# Mutating a nanobody against TrmO

The target is tRNA (N6-threonylcarbamoyladenosine(37)-N6)-methyltransferase TrmO.

Target sequence: MEIQLRPIGKVISPVKYPASKVKWSEIISTIEIDPQWEEGLEGVEYFSHLIVLYWFHLAGEKPLLKVHPRGDPSRPLRGVFSTRAPVRPNRIGVTVVKLLRRNGNRLEVQGLDAFDGTPVLDIKPYFPMEEDDGEAPPWVRGG

Starting nanobody, numbered sequentially along the chain: DVQLVESGGGLVQPGGSLRLSCAASESDFSSYRRAWYRQGPGEQRELVAVILTTGSTSYADSVKGRFTISRDNAKNMVYLLMSNLRPEDTAVYYCNRFGLEPWGQGTQVTVSS

Co-folded model of the target and the binder:
């Protein structure tokens, strides 16, 4: 079965490809939703955070199954599904962002780690959990 | 630079009322959502009410029907009218742009019992 996705909008960001060592948590960018989908934004402003699904359209066409975390060759190779690296089979990115404000089909957000011009695939509300008992290995934090 | 100054807190008897105020020092006040949060002793800060740029509101279940959030865009003010106060409403109350930095110092509300 072949799956076909369509962008619902694009990222407008001060950060242009290529760039490295970007402090993404501080970047403010705009998600511009195509007008035909704008009605789908009704109610998003009740959520402080959103989940953004986007496409690494500029990543290499050949996926890697093992990568160095954060693109740092000094780090051990890890399976790509234990990372969020862009060179992956379907090149889908995912990020939780702060929603700062909305103006029509435009969402001003903080923390979106996507370059200017990145296609947006979907937006979902972030549901804070009452209890979070997740664990992660040390290399996720960098340290 | 954004500054948020809460006021109007105090000591009140159960069943009483208070009106909290928040002055915001920013030029595009009307373009942001506004909210009140509260933090009781030893507790995490919790959302009490939010008012959207459209004027639409939402409230925590614990305060529905008793609290009313409002905003005055001309005066850069946010308000929380609290009625039928209970001891469990005792907390420091903060106005905020729905979770964005910065936070103000808050205003203490104490419901006596």
């Amino acid at each position: 079965m072949e799956i076909q996705l369509r962008p619902i909008g694009k990222v407008i960001s001060p950060v242009k490809y290529p760039a490295s060592k970007v402090k993404w948590s501080e970047i403010i960018s705009t998600i511009e939703i195509d007008p035909q989908w704008e009605e789908g934004l009704e109610g998003v402003e009740y959520f402080s955070h959103l989940i953004v699904l986007y496409w690494f359209h500029l990543a290499g066409e050949k996926p890697l199954l093992k990568v160095h975390p954060r693109g740092d060759p000094s780090r051990p190779l890890r399976g790509v599904f234990s990372t969020r690296a862009p060179v992956r089979p379907n090149r889908i990115g995912v990020t939780v962002v702060k929603l700062l404000r909305r103006n029509g089909n435009r969402l001003e957000v903080q923390g979106l780690d996507a370059f200017d011009g990145t296609p947006v695939l979907d937006i979902k509300p972030y549901f804070p959990m009452e209890e979070d008992d997740g664990e992660a290995p040390p290399w996720v934090r960098g340290g | 630079d954004v500054q948020l100054v809460e006021s109007g807190g105090g000591l009140v008897q159960p069943g009483g009322s208070l009106r909290l105020s928040c002055a915001a020092s920013e030029s595009d006040f009307s373009s942001y959502r506004r909210a009140w949060y509260r933090q009781g002793p030893g507790e995490q800060r919790e959302l009490v009410a939010v008012i959207l740029t459209t004027g639409s509101t939402s409230y925590a279940d614990s305060v529905k029907g008793r609290f009313t959030i409002s905003r005055d865009n001309a005066k850069n003010m946010v308000y929380l009218l609290m009625s039928n106060l209970r001891p469990e409403d005792t907390a420091v109350y903060y106005c905020n742009r729905f979770g964005l930095e910065p936070w103000g110092q808050g205003t203490q509300v104490t419901v006596s019992s």

All structures and binding effects here are computer predictions, not laboratory measurements.

## Trial 1: R33Y+T57W

Problem: The binder's Arg33, in CDR1, hydrogen-bonds to the target's backbone at Glu45, Phe47 and Leu99. Its Thr57, in CDR2, grazes the target's Tyr46. What happens when both turn aromatic?

Solution: Computed binding goes down sharply, so the starting design remains the parent. No reliable pose emerges. Tyrosine probably cannot replace arginine's fan of hydrogen-bond donors, though Trp57 may contribute.

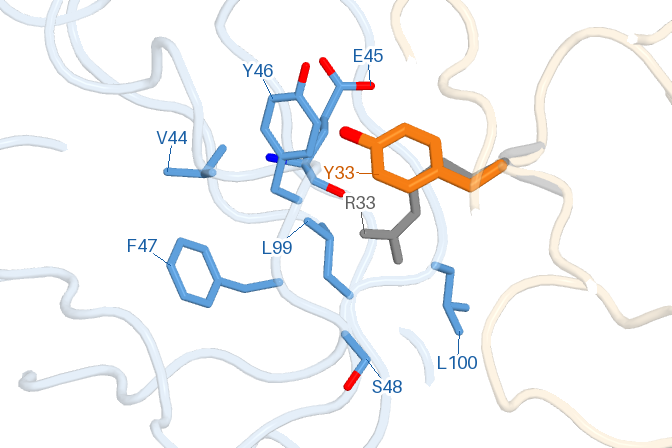
R33Y overlaid on the parent's pose near target Glu45, Phe47 and Leu99, with old side chains gray, new ones orange and target residues blue. The close-ups each come from a single predicted structure, whose polar contacts are dashed; the text goes by what most predictions agree on, which may be fewer bonds.

## Trial 2: R33N+L52K

Problem: The binder's Leu52, in CDR2, rests against the target's helical Glu45 and Tyr46. How does lysine fare there, with asparagine replacing Arg33?

Solution: Computed binding drops steeply, and the parent stays. The model cannot place this variant confidently. Asparagine may be too short to reach the target's backbone, and lysine puts charge into a packing site.

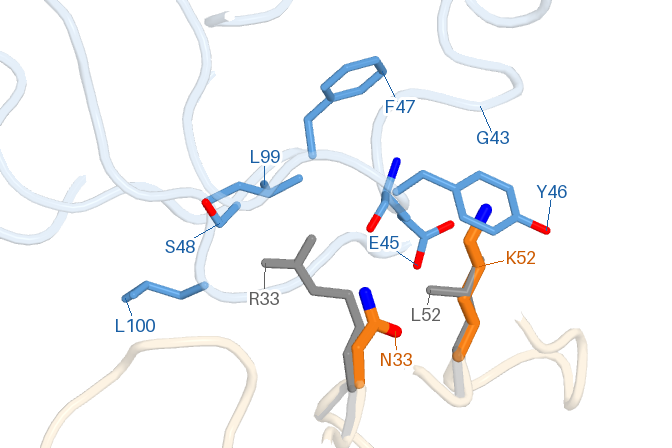
R33N+L52K on the parent's pose, near target Glu45, Tyr46 and Leu99.

## Trial 3: S31R+F98G

Problem: The binder's Ser31 hydrogen-bonds to the target's Arg101, while Phe98, in CDR3, lies against target Tyr46, Phe47 and Ser48. What do arginine and glycine do?

Solution: They send computed binding far down and are discarded. The pose is uncertain, but glycine plausibly leaves a cavity, and Arg31 may repel Arg101.

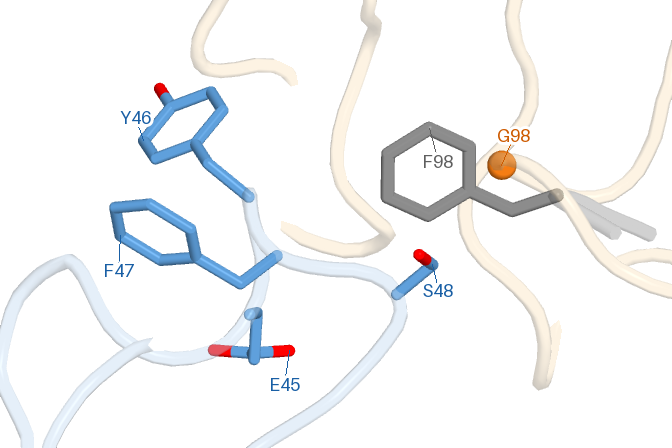
F98G beside target Tyr46, Phe47 and Ser48.

## Trial 4: S31F+T57F

Problem: Ser31 bonds to the target's Arg101, and Thr57 skims its Tyr46. What if both become phenylalanine?

Solution: Computed binding goes up, making this the new parent. Phe31 lies against the target's Arg101 and Asn103 and forms a backbone-to-backbone hydrogen bond with Arg102. Phe57 gains a backbone hydrogen bond to Tyr46. The binder's Tyr32 now also packs against target Leu100, and Thr53 against Glu45. Covering the target's strand with a ring may help, but the mutations share the credit.

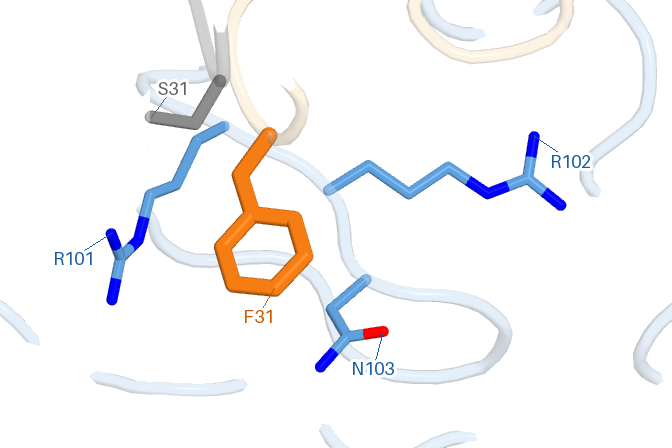
S31F with target Arg101, Arg102 and Asn103.

## Trial 5: D28F+S56R

Problem: The binder's Asp28, in CDR1, forms a salt bridge with the target's Arg101. Ser56, in CDR2, brushes target Tyr46. What follows from phenylalanine and arginine?

Solution: A large fall in computed binding leaves the parent in place. No dependable pose appears. Losing the charge pair is a likely cause, though Arg56 could also interfere.

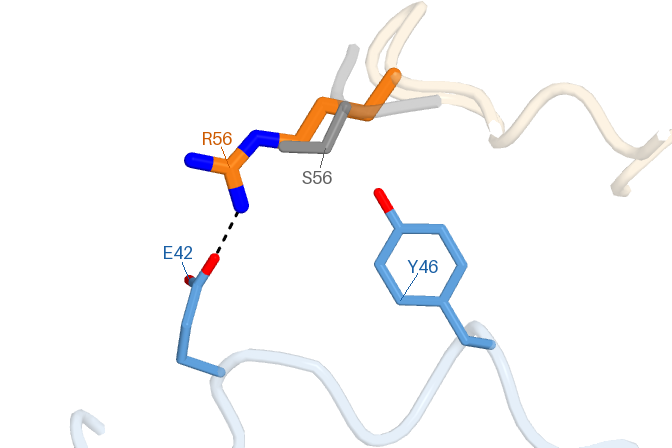
S56R near target Glu42 and Tyr46.

## Trial 6: L52K+F98I

Problem: The binder's Leu52 contacts target Glu45 and Tyr46, and Phe98 contacts Tyr46 and Ser48. How do lysine and isoleucine compare?

Solution: Computed binding goes down heavily, and neither is kept. Placement is unreliable. Both mutations probably disturb the nonpolar packing around Tyr46.

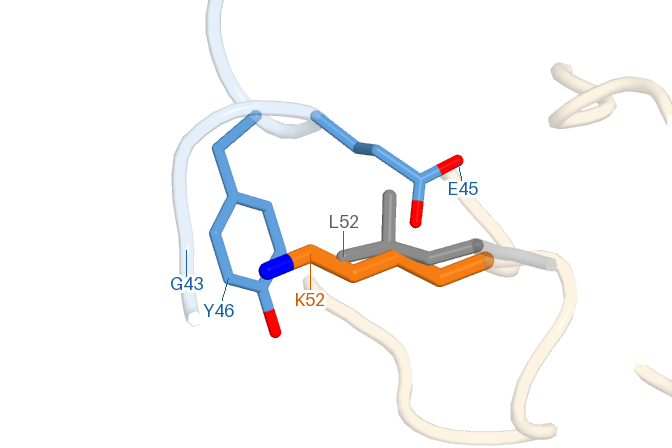
L52K on the parent's pose, beside target Glu45 and Tyr46.

## Trial 7: Y32E+S56D

Problem: The binder's Tyr32 leans on the target's Leu100 and Arg101, while Ser56 hardly reaches Tyr46. What happens with acids at both positions?

Solution: The parent stands, as computed binding plunges. There is no trustworthy pose. Glutamate could pair with Arg101, but presumably covers Leu100 poorly, and Asp56 adds charge near an acidic helix.

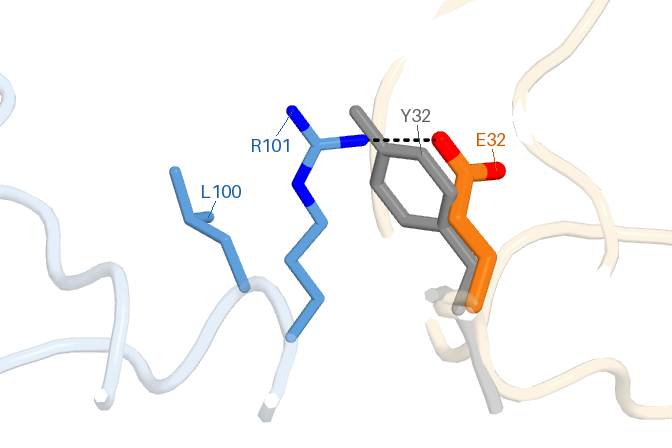
Y32E beside target Leu100 and Arg101.

## Trial 8: T53Y+G99R

Problem: The binder's Thr53, in CDR2, hydrogen-bonds to and packs against target Glu45. Gly99, in CDR3, grazes target Lys98. What do larger side chains bring?

Solution: Computed binding goes down, so the parent is retained. Tyr53 keeps the Glu45 contacts, reaches Arg101 and bonds to the backbone of Arg102, while Arg99 meets target Ser48. Phe31 gains a backbone hydrogen bond to Arg101 but loses its contacts with Arg102 and Asn103, and Asp28 loses its salt bridge. The new contacts seem to come at CDR1's expense.

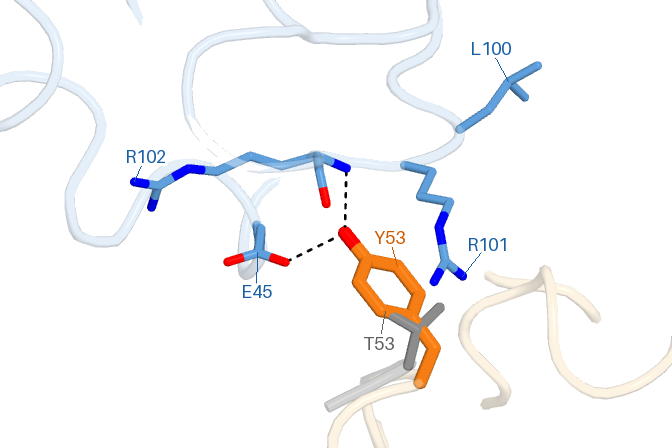
T53Y near target Glu45, Arg101 and Arg102, with the parent overlaid on the new pose.

## Trial 9: F31Y+G99A

Problem: The binder's Phe31 engages target Arg101, Arg102 and Asn103, and Gly99 skims Lys98. Do an added hydroxyl and methyl matter?

Solution: Down goes computed binding, and both are dropped. Tyr31 keeps only the packing against Arg101, and Ala99 lightly touches target Ser48, His49 and Lys98. Asp28's salt bridge and Tyr32's packing disappear. Both trials replacing Gly99 lose that bridge, hinting that a side chain here shifts the binder, although the accompanying mutations could be responsible.

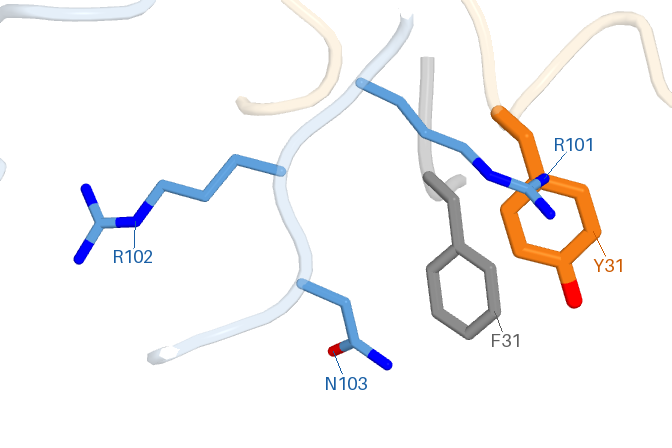
F31Y with target Arg101, Arg102 and Asn103.

## Trial 10: R33V+L100M

Problem: Arg33 bonds to the target's backbone, and the binder's Leu100, in CDR3, sits against the target's Lys98 and Leu100. What about valine and methionine?

Solution: Computed binding sinks far below that of the parent, which stays. No pose is convincing. Valine's side chain cannot hydrogen-bond, making it a likelier cause than the conservative methionine.

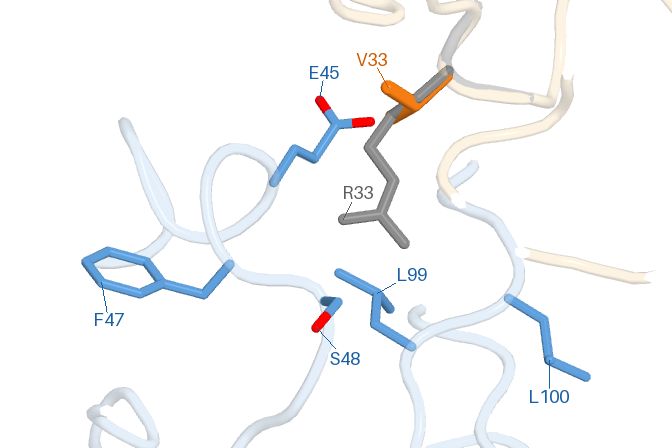
R33V on the parent's pose, near target Glu45, Phe47 and Leu99.

## Trial 11: Y32Q+T54R

Problem: The binder's Tyr32 covers target Leu100 and Arg101, and Thr54, in CDR2, brushes Glu45 and Arg102. How do glutamine and arginine fare?

Solution: The pair is set aside after computed binding goes down steeply. The pose is unresolved. As with glutamate, losing the ring at position 32 may matter, or Arg54 may repel Arg102.

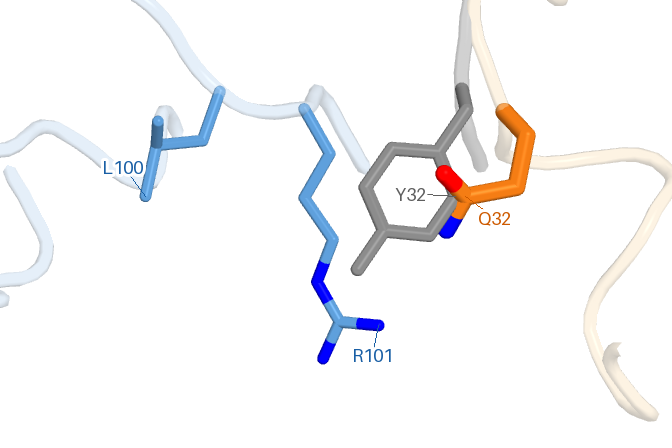
Y32Q on the parent's pose, beside target Leu100 and Arg101.

## Trial 12: R33G+L52I

Problem: Besides bonding to backbone, Arg33 packs against target Glu45 and Leu99, while Leu52 meets Glu45 and Tyr46. What do glycine and isoleucine change?

Solution: Computed binding falls a long way, and the parent holds. The variant finds no dependable placement. Isoleucine preserves nonpolar character, so suspicion rests mainly on the missing arginine.

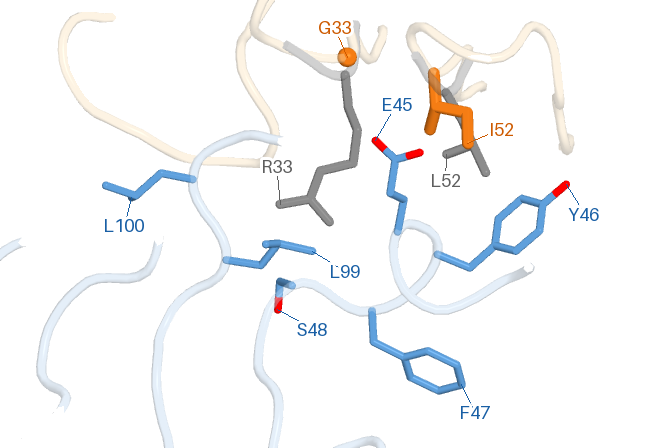
R33G+L52I on the parent's pose, near target Glu45, Tyr46 and Leu99.

## Trial 13: L52R+F98I

Problem: Leu52 and Phe98 both contact the target's Tyr46, and Leu52 also touches its Glu45. What results from arginine and isoleucine?

Solution: Again computed binding goes far down, with the parent unchanged. No reliable pose shows whether arginine reaches Glu45. Since trial 6 also carries Ile98, losing the ring could explain both results.

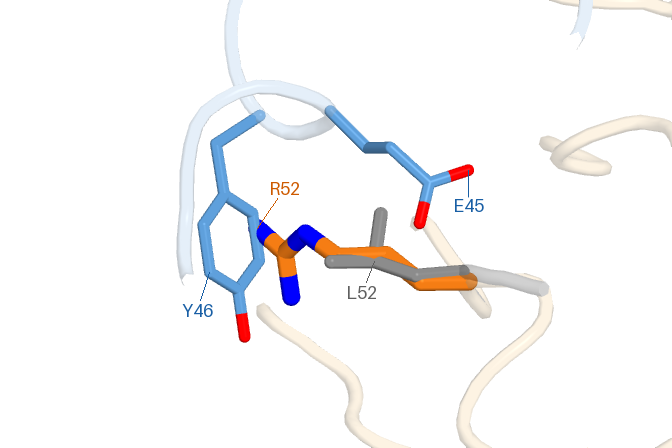
L52R on the parent's pose, beside target Glu45 and Tyr46.

## Trial 14: R34M+V50L

Problem: The binder's Arg34, in CDR1, has no consistent target contact, and Val50, in CDR2, only just reaches Tyr46. What do methionine and leucine do?

Solution: Computed binding goes up, and both join the parent. Leu50 packs against Tyr46, although Phe57 loses its backbone hydrogen bond there. Leucine's extra reach probably fills a gap. Met34 still has no consistent target contact, so contacts cannot explain any part it plays.

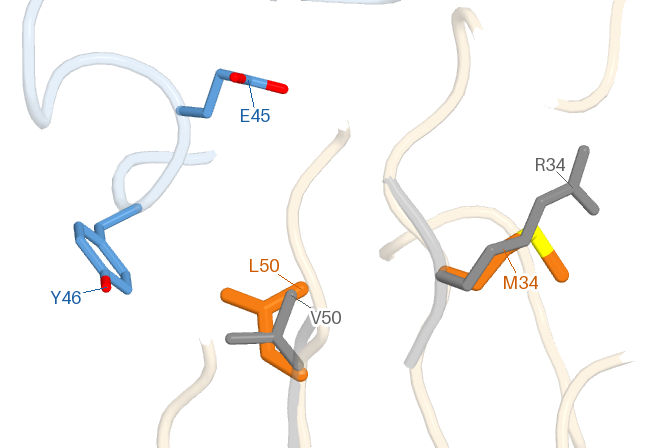
R34M+V50L, with target Glu45 and Tyr46.

## Trial 15: L52V+S58A

Problem: In CDR2, Leu52 contacts target Glu45 and Tyr46, and Ser58 contacts Tyr46. What happens when both shrink?

Solution: Up goes computed binding, giving a new parent. Val52 and Ala58 keep the same partners, so the contacts do not explain the gain. Compact nonpolar groups may simply fit better around Tyr46.

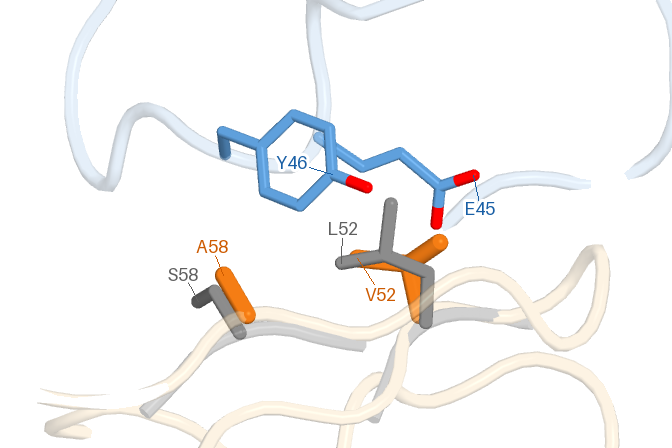
L52V+S58A beside target Glu45 and Tyr46.

## Trial 16: R33Y+T53I

Problem: Arg33 and Thr53 both hydrogen-bond to the target's Glu45. How do tyrosine and isoleucine serve?

Solution: Computed binding goes down sharply, and the parent is kept. The pose is uncertain. Isoleucine lacks threonine's hydroxyl, and tyrosine probably cannot reproduce arginine's backbone bonds.

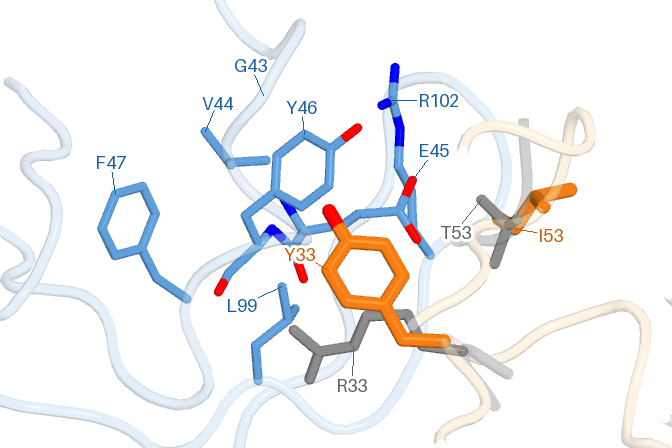
R33Y+T53I on the parent's pose, near target Glu45, Phe47 and Leu99.

## The best design

The design from trial 15 carries S31F+R34M+V50L+L52V+T57F+S58A. Its computed binding is far above the starting design's, and its interface is confidently predicted.

Final sequence: DVQLVESGGGLVQPGGSLRLSCAASESDFSFYRMAWYRQGPGEQRELVALIVTTGSFAYADSVKGRFTISRDNAKNMVYLLMSNLRPEDTAVYYCNRFGLEPWGQGTQVTVSS

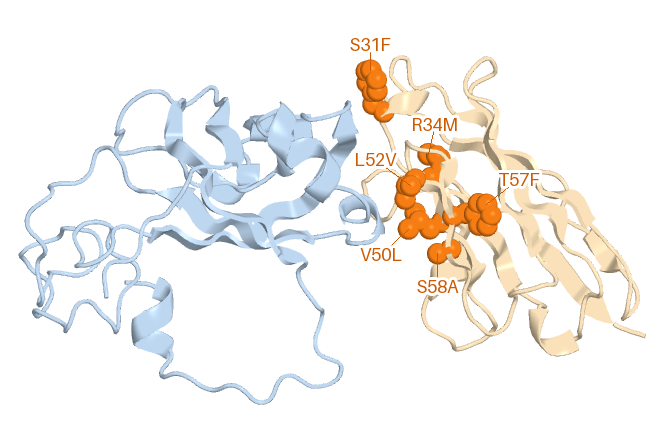
The final complex, with the target pale blue, the binder pale orange and mutated side chains as orange spheres.

## What this target wants

Every trial changes two positions, so single-residue preferences are inferences. The predictions favor arginine at binder position 33, bonding to the target's backbone at Glu45, Phe47 and Leu99. Every variant without it loses much computed binding.

Around the target's Tyr46, they favor nonpolar packing from Leu50, Val52, Ala58 and Phe98, with Thr53 hydrogen-bonding to neighboring Glu45. Along the target's strand, they favor acidic Asp28 opposite Arg101, the rings of Phe31 and Tyr32, and the binder's Leu100 against target Lys98 and Leu100.

They disfavor variants that remove the rings at 32 or 98, put charge at 52 or 56, or give Gly99 a side chain. Extra contacts appear not to help when they disrupt CDR1's modelled hold on the strand.